# A nanobody on the helical face of ribonuclease VapC

The nanobody in this study covers a largely helical surface of ribonuclease VapC, where charged and nonpolar side chains lie together, bordered by loops. The structures and binding effects described here all come from computation, not measurement.

Target sequence: MERSLLDTDVYSEILRSKNPKIVERSDIYRAQFDRFTLSTVTVVELVSGLQRLQRNARIEALLDALDAEEVLPIDLDSATIAGRIHGDLVRTGRTIGHADPMIAAVAIRYALTLVTGNTQHFQRIVDLGYPLRLDDWRS

Starting nanobody: QLQLVESGGGLVQAGGSLRLSCTASGSTRLMGWFRQGPGKEREFVAVIVIASGNIYYVDSVKGRFTISRDNAKNTLYLQMNSLKSEDTAVYYCAAKGEDRDSSYFYWGKGTRVTVSS

This is the structural model for those sequences.
Amino acid sequence: MERSLLDTDVYSEILRSKNPKIVERSDIYRAQFDRFTLSTVTVVELVSGLQRLQRNARIEALLDALDAEEVLPIDLDSATIAGRIHGDLVRTGRTIGHADPMIAAVAIRYALTLVTGNTQHFQRIVDLGYPLRLDDWRS
Amino acid sequence: QLQLVESGGGLVQAGGSLRLSCTASGSTRLMGWFRQGPGKEREFVAVIVIASGNIYYVDSVKGRFTISRDNAKNTLYLQMNSLKSEDTAVYYCAAKGEDRDSSYFYWGKGTRVTVSS
């Protein structure tokens, strides 16, 4: 397996432990690399969902679990890449969520394979010529 | 508490072969082998996912090492062929139990493999 950045939907499915293919791939990844790698964008998305429901104890439990993982920030270089991706998508009339350009940018910045269930959404970034590698742990 | 007992380590000449075994005391979801060379961190070697039977190897051992399992004896084997000096390490059996809430591996005590040139 390649060193990989997990997007929010994949990490959520790992936490739920219901999809046997994702569970198998996550076990192998952790055996090989020990820690999952996430972006701070995933932290924003997860905390936002829990805060909306005022699940403060769940937020604290999430942050405790993430202490054992590698969480990569959106730095200036990543933000610049994300801005270019988003601008290119808007210019070509292709609408994508605001988080997806940022997640893709982190994967590109740190030379990580992006693991997602939404490969068709990120393929548009690959088609623009960005050096983004994709993987899907469901297939 | 899942217990793992390894055996089969020893001294072997480069190009030679060894077979390691690991017996688990209970049900496992995943079993495999890790190794730690002198002055190095422990690294992944090979694992089998029990439910699917899928096997994964680190690139440096592909084609030389083979995992197999005897379900009746709850025993995992590692056949190591074409051994190289860089394969010298303590080899640890590792497993995940059926505990859904734990990412924790259970570890054996290890068995030493020394490959002389």
């Amino acid at each position: 397996m390649e060193r990989s950045l997990l997007d929010t939907d994949v990490y959520s499915e790992i936490l739920r432990s219901k999809n046997p293919k994702i569970v198998e791939r996550s076990d192998i990844y952790r055996a090989q690399f020990d820690r999952f790698t996430l972006s701070t964008v995933t932290v924003v998305e997860l905390v936002s969902g829990l805060q909306r429901l005022q699940r403060n104890a769940r937020i604290e439990a999430l942050l405790d679990a993430l202490d054992a993982e590698e969480v990569l920030p959106i730095d200036l270089d990543s933000a610049t890449i994300a801005g270019r991706i988003h601008g290119d998508l808007v210019r070509t009339g292709r609408t994508i969520g605001h988080a997806d350009p940022m997640i893709a940018a982190v994967a590109i910045r740190y030379a990580l394979t992006l693991v997602t269930g939404n490969t068709q959404h990120f393929q548009r970034i690959v088609d623009l010529g960005y050096p983004l590698r994709l993987d899907d742990w469901r297939s | 508490q899942l217990q793992l007992v390894e055996s089969g380590g020893g001294l072997v000449q480069a190009g030679g072969s060894l077979r390691l075994s690991c017996t688990a005391s209970g049900s496992t979801r995943l079993m495999g082998w890790f190794r730690q060379g002198p002055g190095k961190e422990r690294e992944f070697v090979a694992v089998i996912v029990i439910a699917s039977g899928n096997i994964y190897y680190v690139d440096s051992v592909k084609g030389r090492f083979t995992i197999s399992r005897d379900n009746a004896k709850n025993t995992l084997y590692l056949q190591m062929n074409s051994l190289k000096s860089e394969d010298t390490a303590v080899y640890y059996c590792a497993a995940k139990g059926e505990d859904r809430d734990s990412s924790y591996f259970y570890w054996g005590k290890g068995t030493r493999v020394t490959v002389s040139s």

Residues are numbered sequentially along each chain, not by an antibody convention. The starting nanobody is the first working design.

## 1. V49→W/K96→Y

Against the target, the V49→W/K96→Y design is predicted to perform about on par with the working design. The larger W49 keeps valine's contact with target E24 and also reaches I28, while Y96 rests against target D27 without lysine's salt bridge. The binder shifts too, so gains and losses may cancel. Neither mutation is kept.

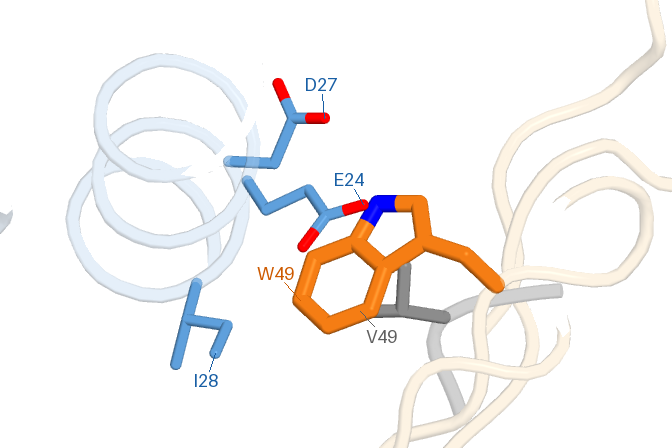
V49→W beside target E24, D27 and I28, with the old side chain gray, the new one orange and target residues blue. These views use one predicted model apiece and draw its polar contacts as dashes; a bond that most other predictions lack is treated as absent in the text.

## 2. S103→E

With S103→E, the binder's modelled hold on the target is essentially unchanged. Serine lies against target R30, and glutamate adds a salt bridge to it. The new carboxylate also approaches target D27, whose repulsion may offset the gain. Serine stays.

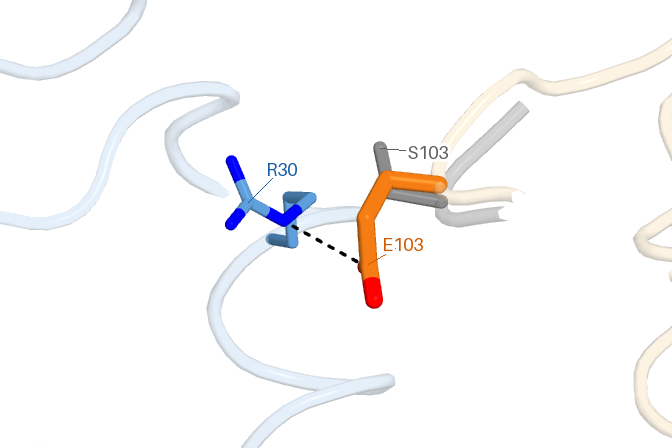
S103→E beside target R30.

## 3. Y56→S/S103→R

Think of Y56→S/S103→R as a predicted upgrade to binding. S56 gives up tyrosine's hydrogen bond to target E24 and only grazes I28 and Q32. R103 reaches target A68, although it brings positive charge near target R30. This design alone cannot apportion the benefit, and both mutations enter the working design.

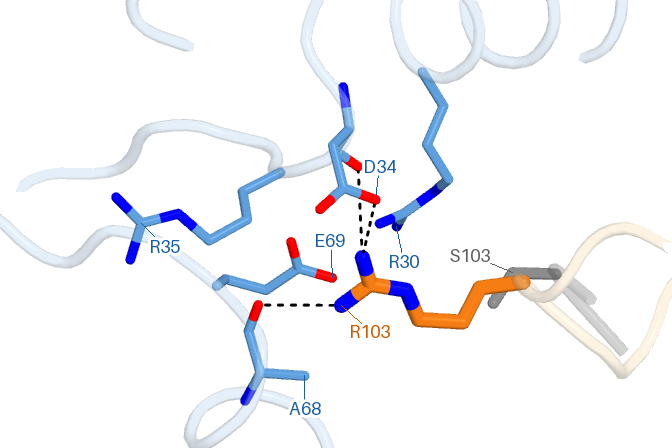
S103→R among target R30, D34, R35, A68 and E69.

## 4. V49→R

V49→R in the binder weakens predicted binding. Valine sits against target E24 and I28, whereas arginine merely brushes E24 despite their opposite charges. The binder shifts, and its R29 loses a salt bridge to target D27. A long, charged side chain seems a poor substitute for nonpolar packing here, and valine stays.

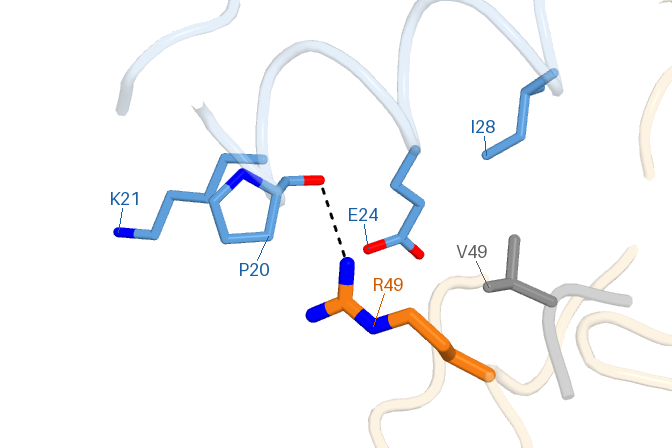
V49→R near target P20, K21, E24 and I28.

## 5. L30→F

If L30→F is introduced, binding is expected to weaken sharply. Leucine lies against target D27, but with phenylalanine the binder cannot be placed reliably. The ring may be too bulky, though there are no dependable contacts to confirm it. Leucine is retained.

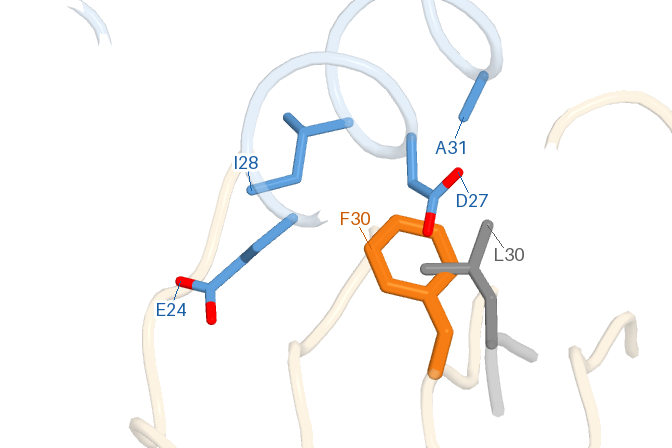
L30→F near target E24, D27, I28 and A31.

## 6. S56→Y

The S56→Y design performs about as well as the working design in the prediction. Restoring tyrosine turns a glancing contact with target I28 into packing, to no evident benefit. This suggests that R103 supplies the gain in design 3. S56 remains.

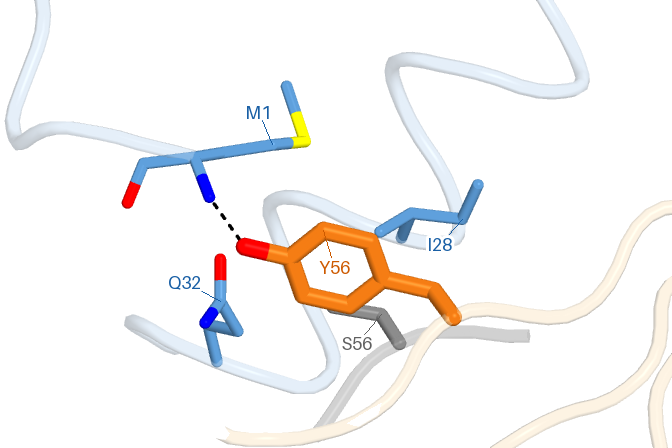
S56→Y beside target M1, I28 and Q32.

## 7. I55→T/R100→P

In the I55→T/R100→P design, the computed hold on the target is stronger. Position 55 has no persistent target contact before or after, and proline gives up arginine's faint touch on target S17 and V23. The contacts do not explain the gain. Proline might stiffen its loop, but neither mutation is tested alone. Both are carried forward.

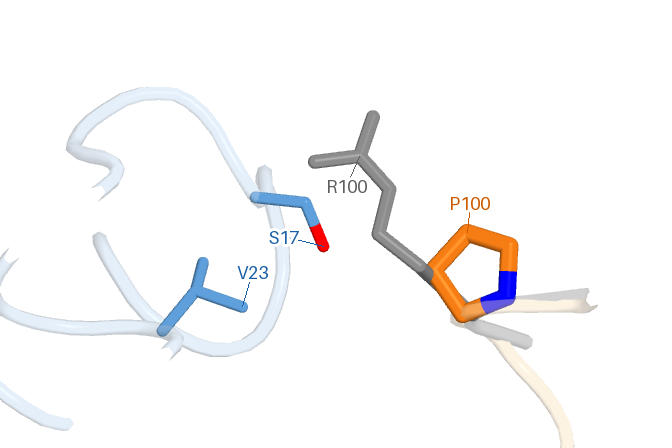
R100→P near target S17 and V23.

## 8. K96→L

K96→L counts as an upgrade to predicted binding. Leucine replaces lysine's salt bridge to target D27 with packing on the same residue, and binder L30 gains contact with target I28. Burying a charge costs hydration, so a nonpolar side chain may serve better here than the ion pair. L96 joins the working design.

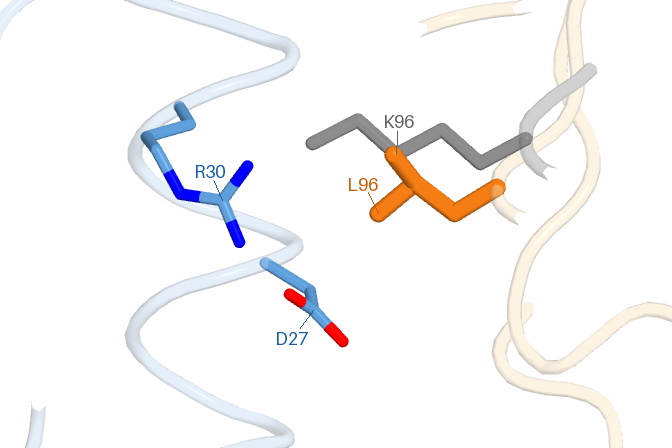
K96→L beside target D27 and R30.

## 9. P100→Y/R103→T

Together, P100→Y/R103→T weaken modelled binding. In the working design, P100 now rests on target S17, while R103 lies along target R30, hydrogen-bonds to the D34 backbone and forms a salt bridge with E69. T103 keeps only the R30 contact. Y100 meets target V23 instead of S17, and binder D101 loses its hydrogen bond to S17. Either mutation could be responsible, and neither is kept.

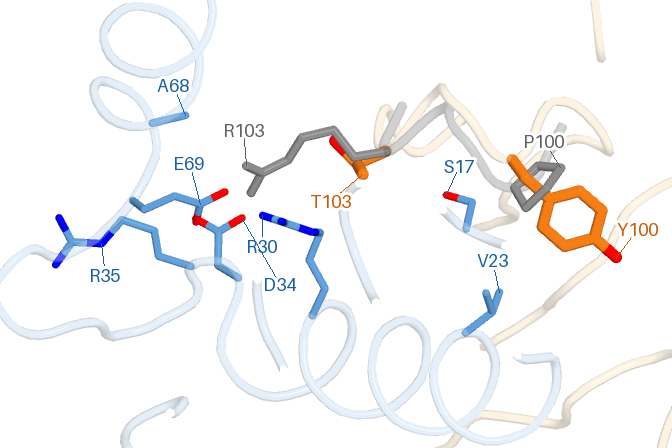
P100→Y/R103→T with target residues including S17, V23, R30, D34 and E69.

## 10. V49→Q/F105→I

If the binder takes V49→Q/F105→I, predicted binding falls steeply. Q49 still meets target E24 but leaves I28, as does binder L30. I105 fails to maintain phenylalanine's contact with target A31. Lost packing on both nonpolar target residues is a plausible cause, though each mutation's share is unknown. The pair is dropped.

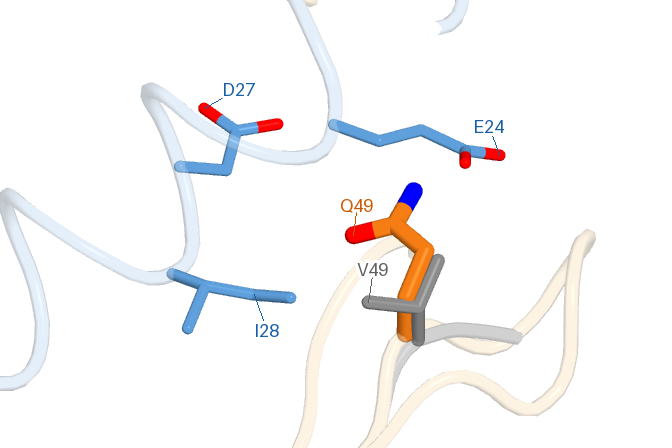
V49→Q beside target E24, D27 and I28.

## 11. S102→D/R103→S

Against the target, S102→D/R103→S is computed to roughly match the working design. Position 102 makes no lasting target contact in either form. S103 only skims target R30 and loses arginine's links to D34 and E69, while binder P100 gains contact with target V23. Those links are apparently dispensable or compensated here. The working design stands.

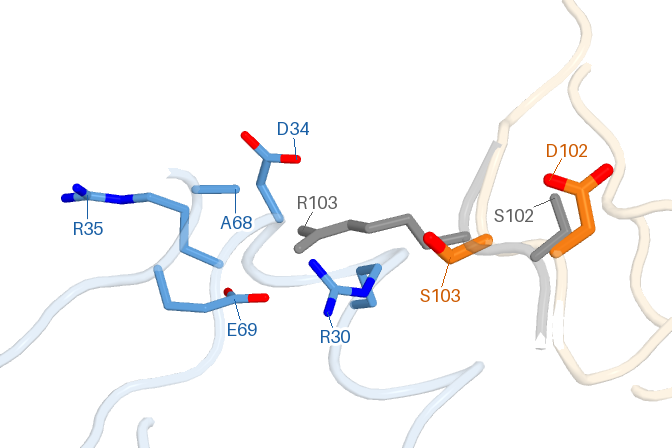
S102→D/R103→S near target R30, D34, R35, A68 and E69.

## 12. R29→N

With R29→N, the predicted hold on the target is much weaker. Arginine both lies against target D27 and forms a salt bridge with it; the shorter, neutral asparagine does neither. The binder moves, and its R103 pairs with target D27 instead of E69. R29 appears to anchor the binder's orientation, and it stays.

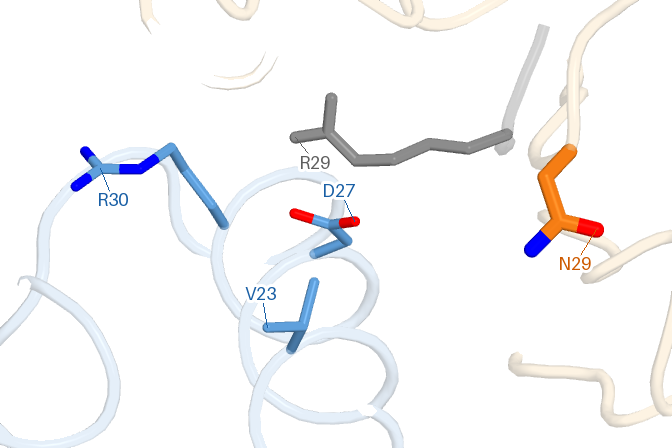
R29→N near target V23, D27 and R30.

## 13. R29→K/V49→Y

Think of R29→K/V49→Y as roughly neutral for predicted binding. K29 preserves the salt bridge to target D27, suggesting that a long cationic side chain is what matters. Y49 keeps valine's contacts with target E24 and I28 and adds D27, so bulk seems tolerable when I28 stays covered. Neither mutation is adopted.

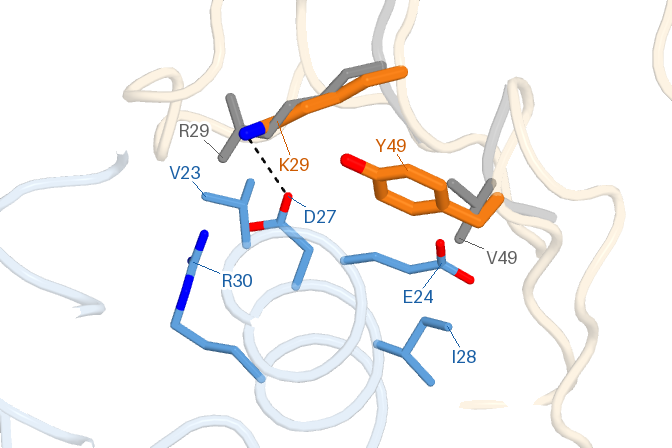
R29→K/V49→Y beside target V23, E24, D27, I28 and R30.

## 14. S52→R/R103→S

S52→R/R103→S in the binder reduces computed binding. R52 trades serine's hydrogen bond to target E24 for a salt bridge and packing on K21 and E24, but binder N54 loses its own bond to E24. S103 again gives up target D34 and E69. Design 11 tolerates S103, so suspicion falls on R52, though D102 may have compensated there. Both mutations are set aside.

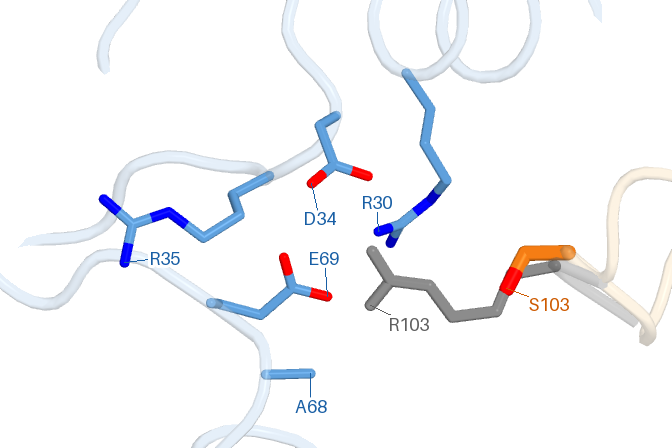
R103→S near target R30, D34, R35, A68 and E69.

## 15. L96→E

If L96→E is introduced, binding is predicted to weaken greatly. Where leucine packs against target D27, glutamate puts one negative charge beside another. Repulsion probably unsettles the wider interface: binder L30, F34 and D101 lose their contacts with target I28, A31 and S17, respectively. Leucine stays.

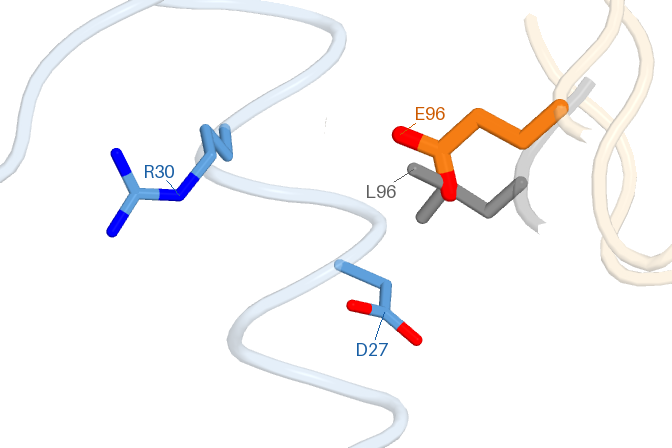
L96→E beside target D27 and R30.

## 16. R103→S/F105→K

The R103→S/F105→K design is predicted to perform worse than the working design. S103 retains only packing on target R30. K105 hydrogen-bonds to the backbone of target A31 and pairs with D34, but A31 loses its packing against binder F105, F34 and F44. The new polar contacts seem not to repay these combined losses, and neither mutation is kept.

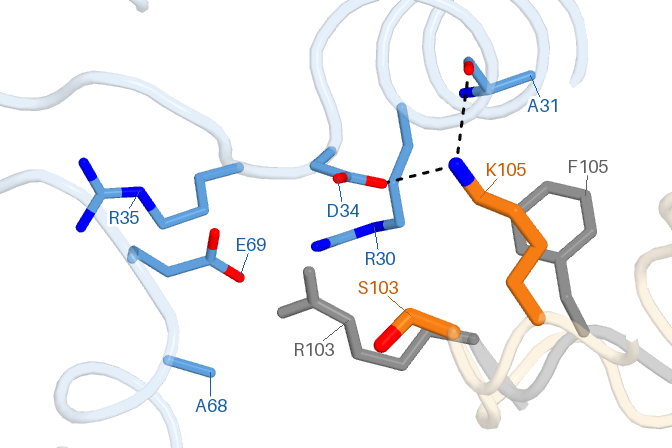
R103→S/F105→K with target residues including R30, A31, D34 and E69.

## What the target wants from a binder

The best design overall is design 8, which carries I55→T/Y56→S/K96→L/R100→P/S103→R. It is predicted to bind far better than the starting nanobody, and its interface is modelled with confidence.

Final nanobody: QLQLVESGGGLVQAGGSLRLSCTASGSTRLMGWFRQGPGKEREFVAVIVIASGNTSYVDSVKGRFTISRDNAKNTLYLQMNSLKSEDTAVYYCAALGEDPDSRYFYWGKGTRVTVSS

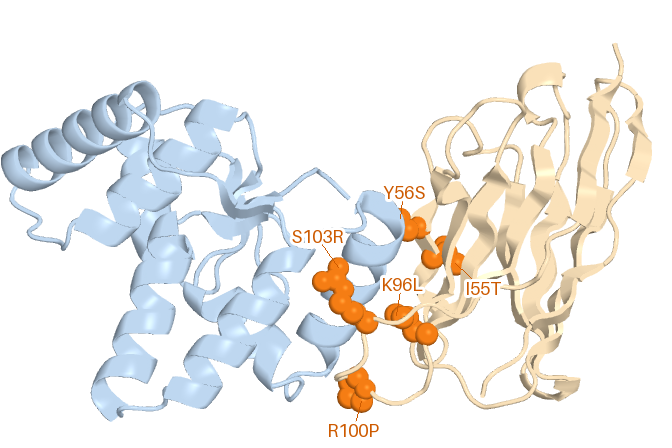
The final complex, with the target pale blue, the binder pale orange and side chains that differ from the start as orange spheres.

Around target D27, the predictions favor a division of labor in the binder: arginine or lysine at 29 supplies the salt bridge, while leucines at 30 and 96 supply packing. They strongly disfavor asparagine at 29, phenylalanine at 30 and glutamate at 96.

Over target I28 and A31, they favor nonpolar cover from binder V49 and F105, alongside the unvaried F34, F44 and V47. Aromatic residues at 49 appear tolerable in the pairs tried. Designs with arginine or glutamine there, or without F105, fare worse.

Elsewhere, the favored design keeps small polar residues at binder 52 and 54, hydrogen-bonded to target E24. Arginine at 103 reaches target D34 and E69 and seems useful without being essential, while T55 and P100 are supported only as a pair. An added salt bridge is no assurance of better predicted binding, especially when it displaces existing packing or hydrogen bonds.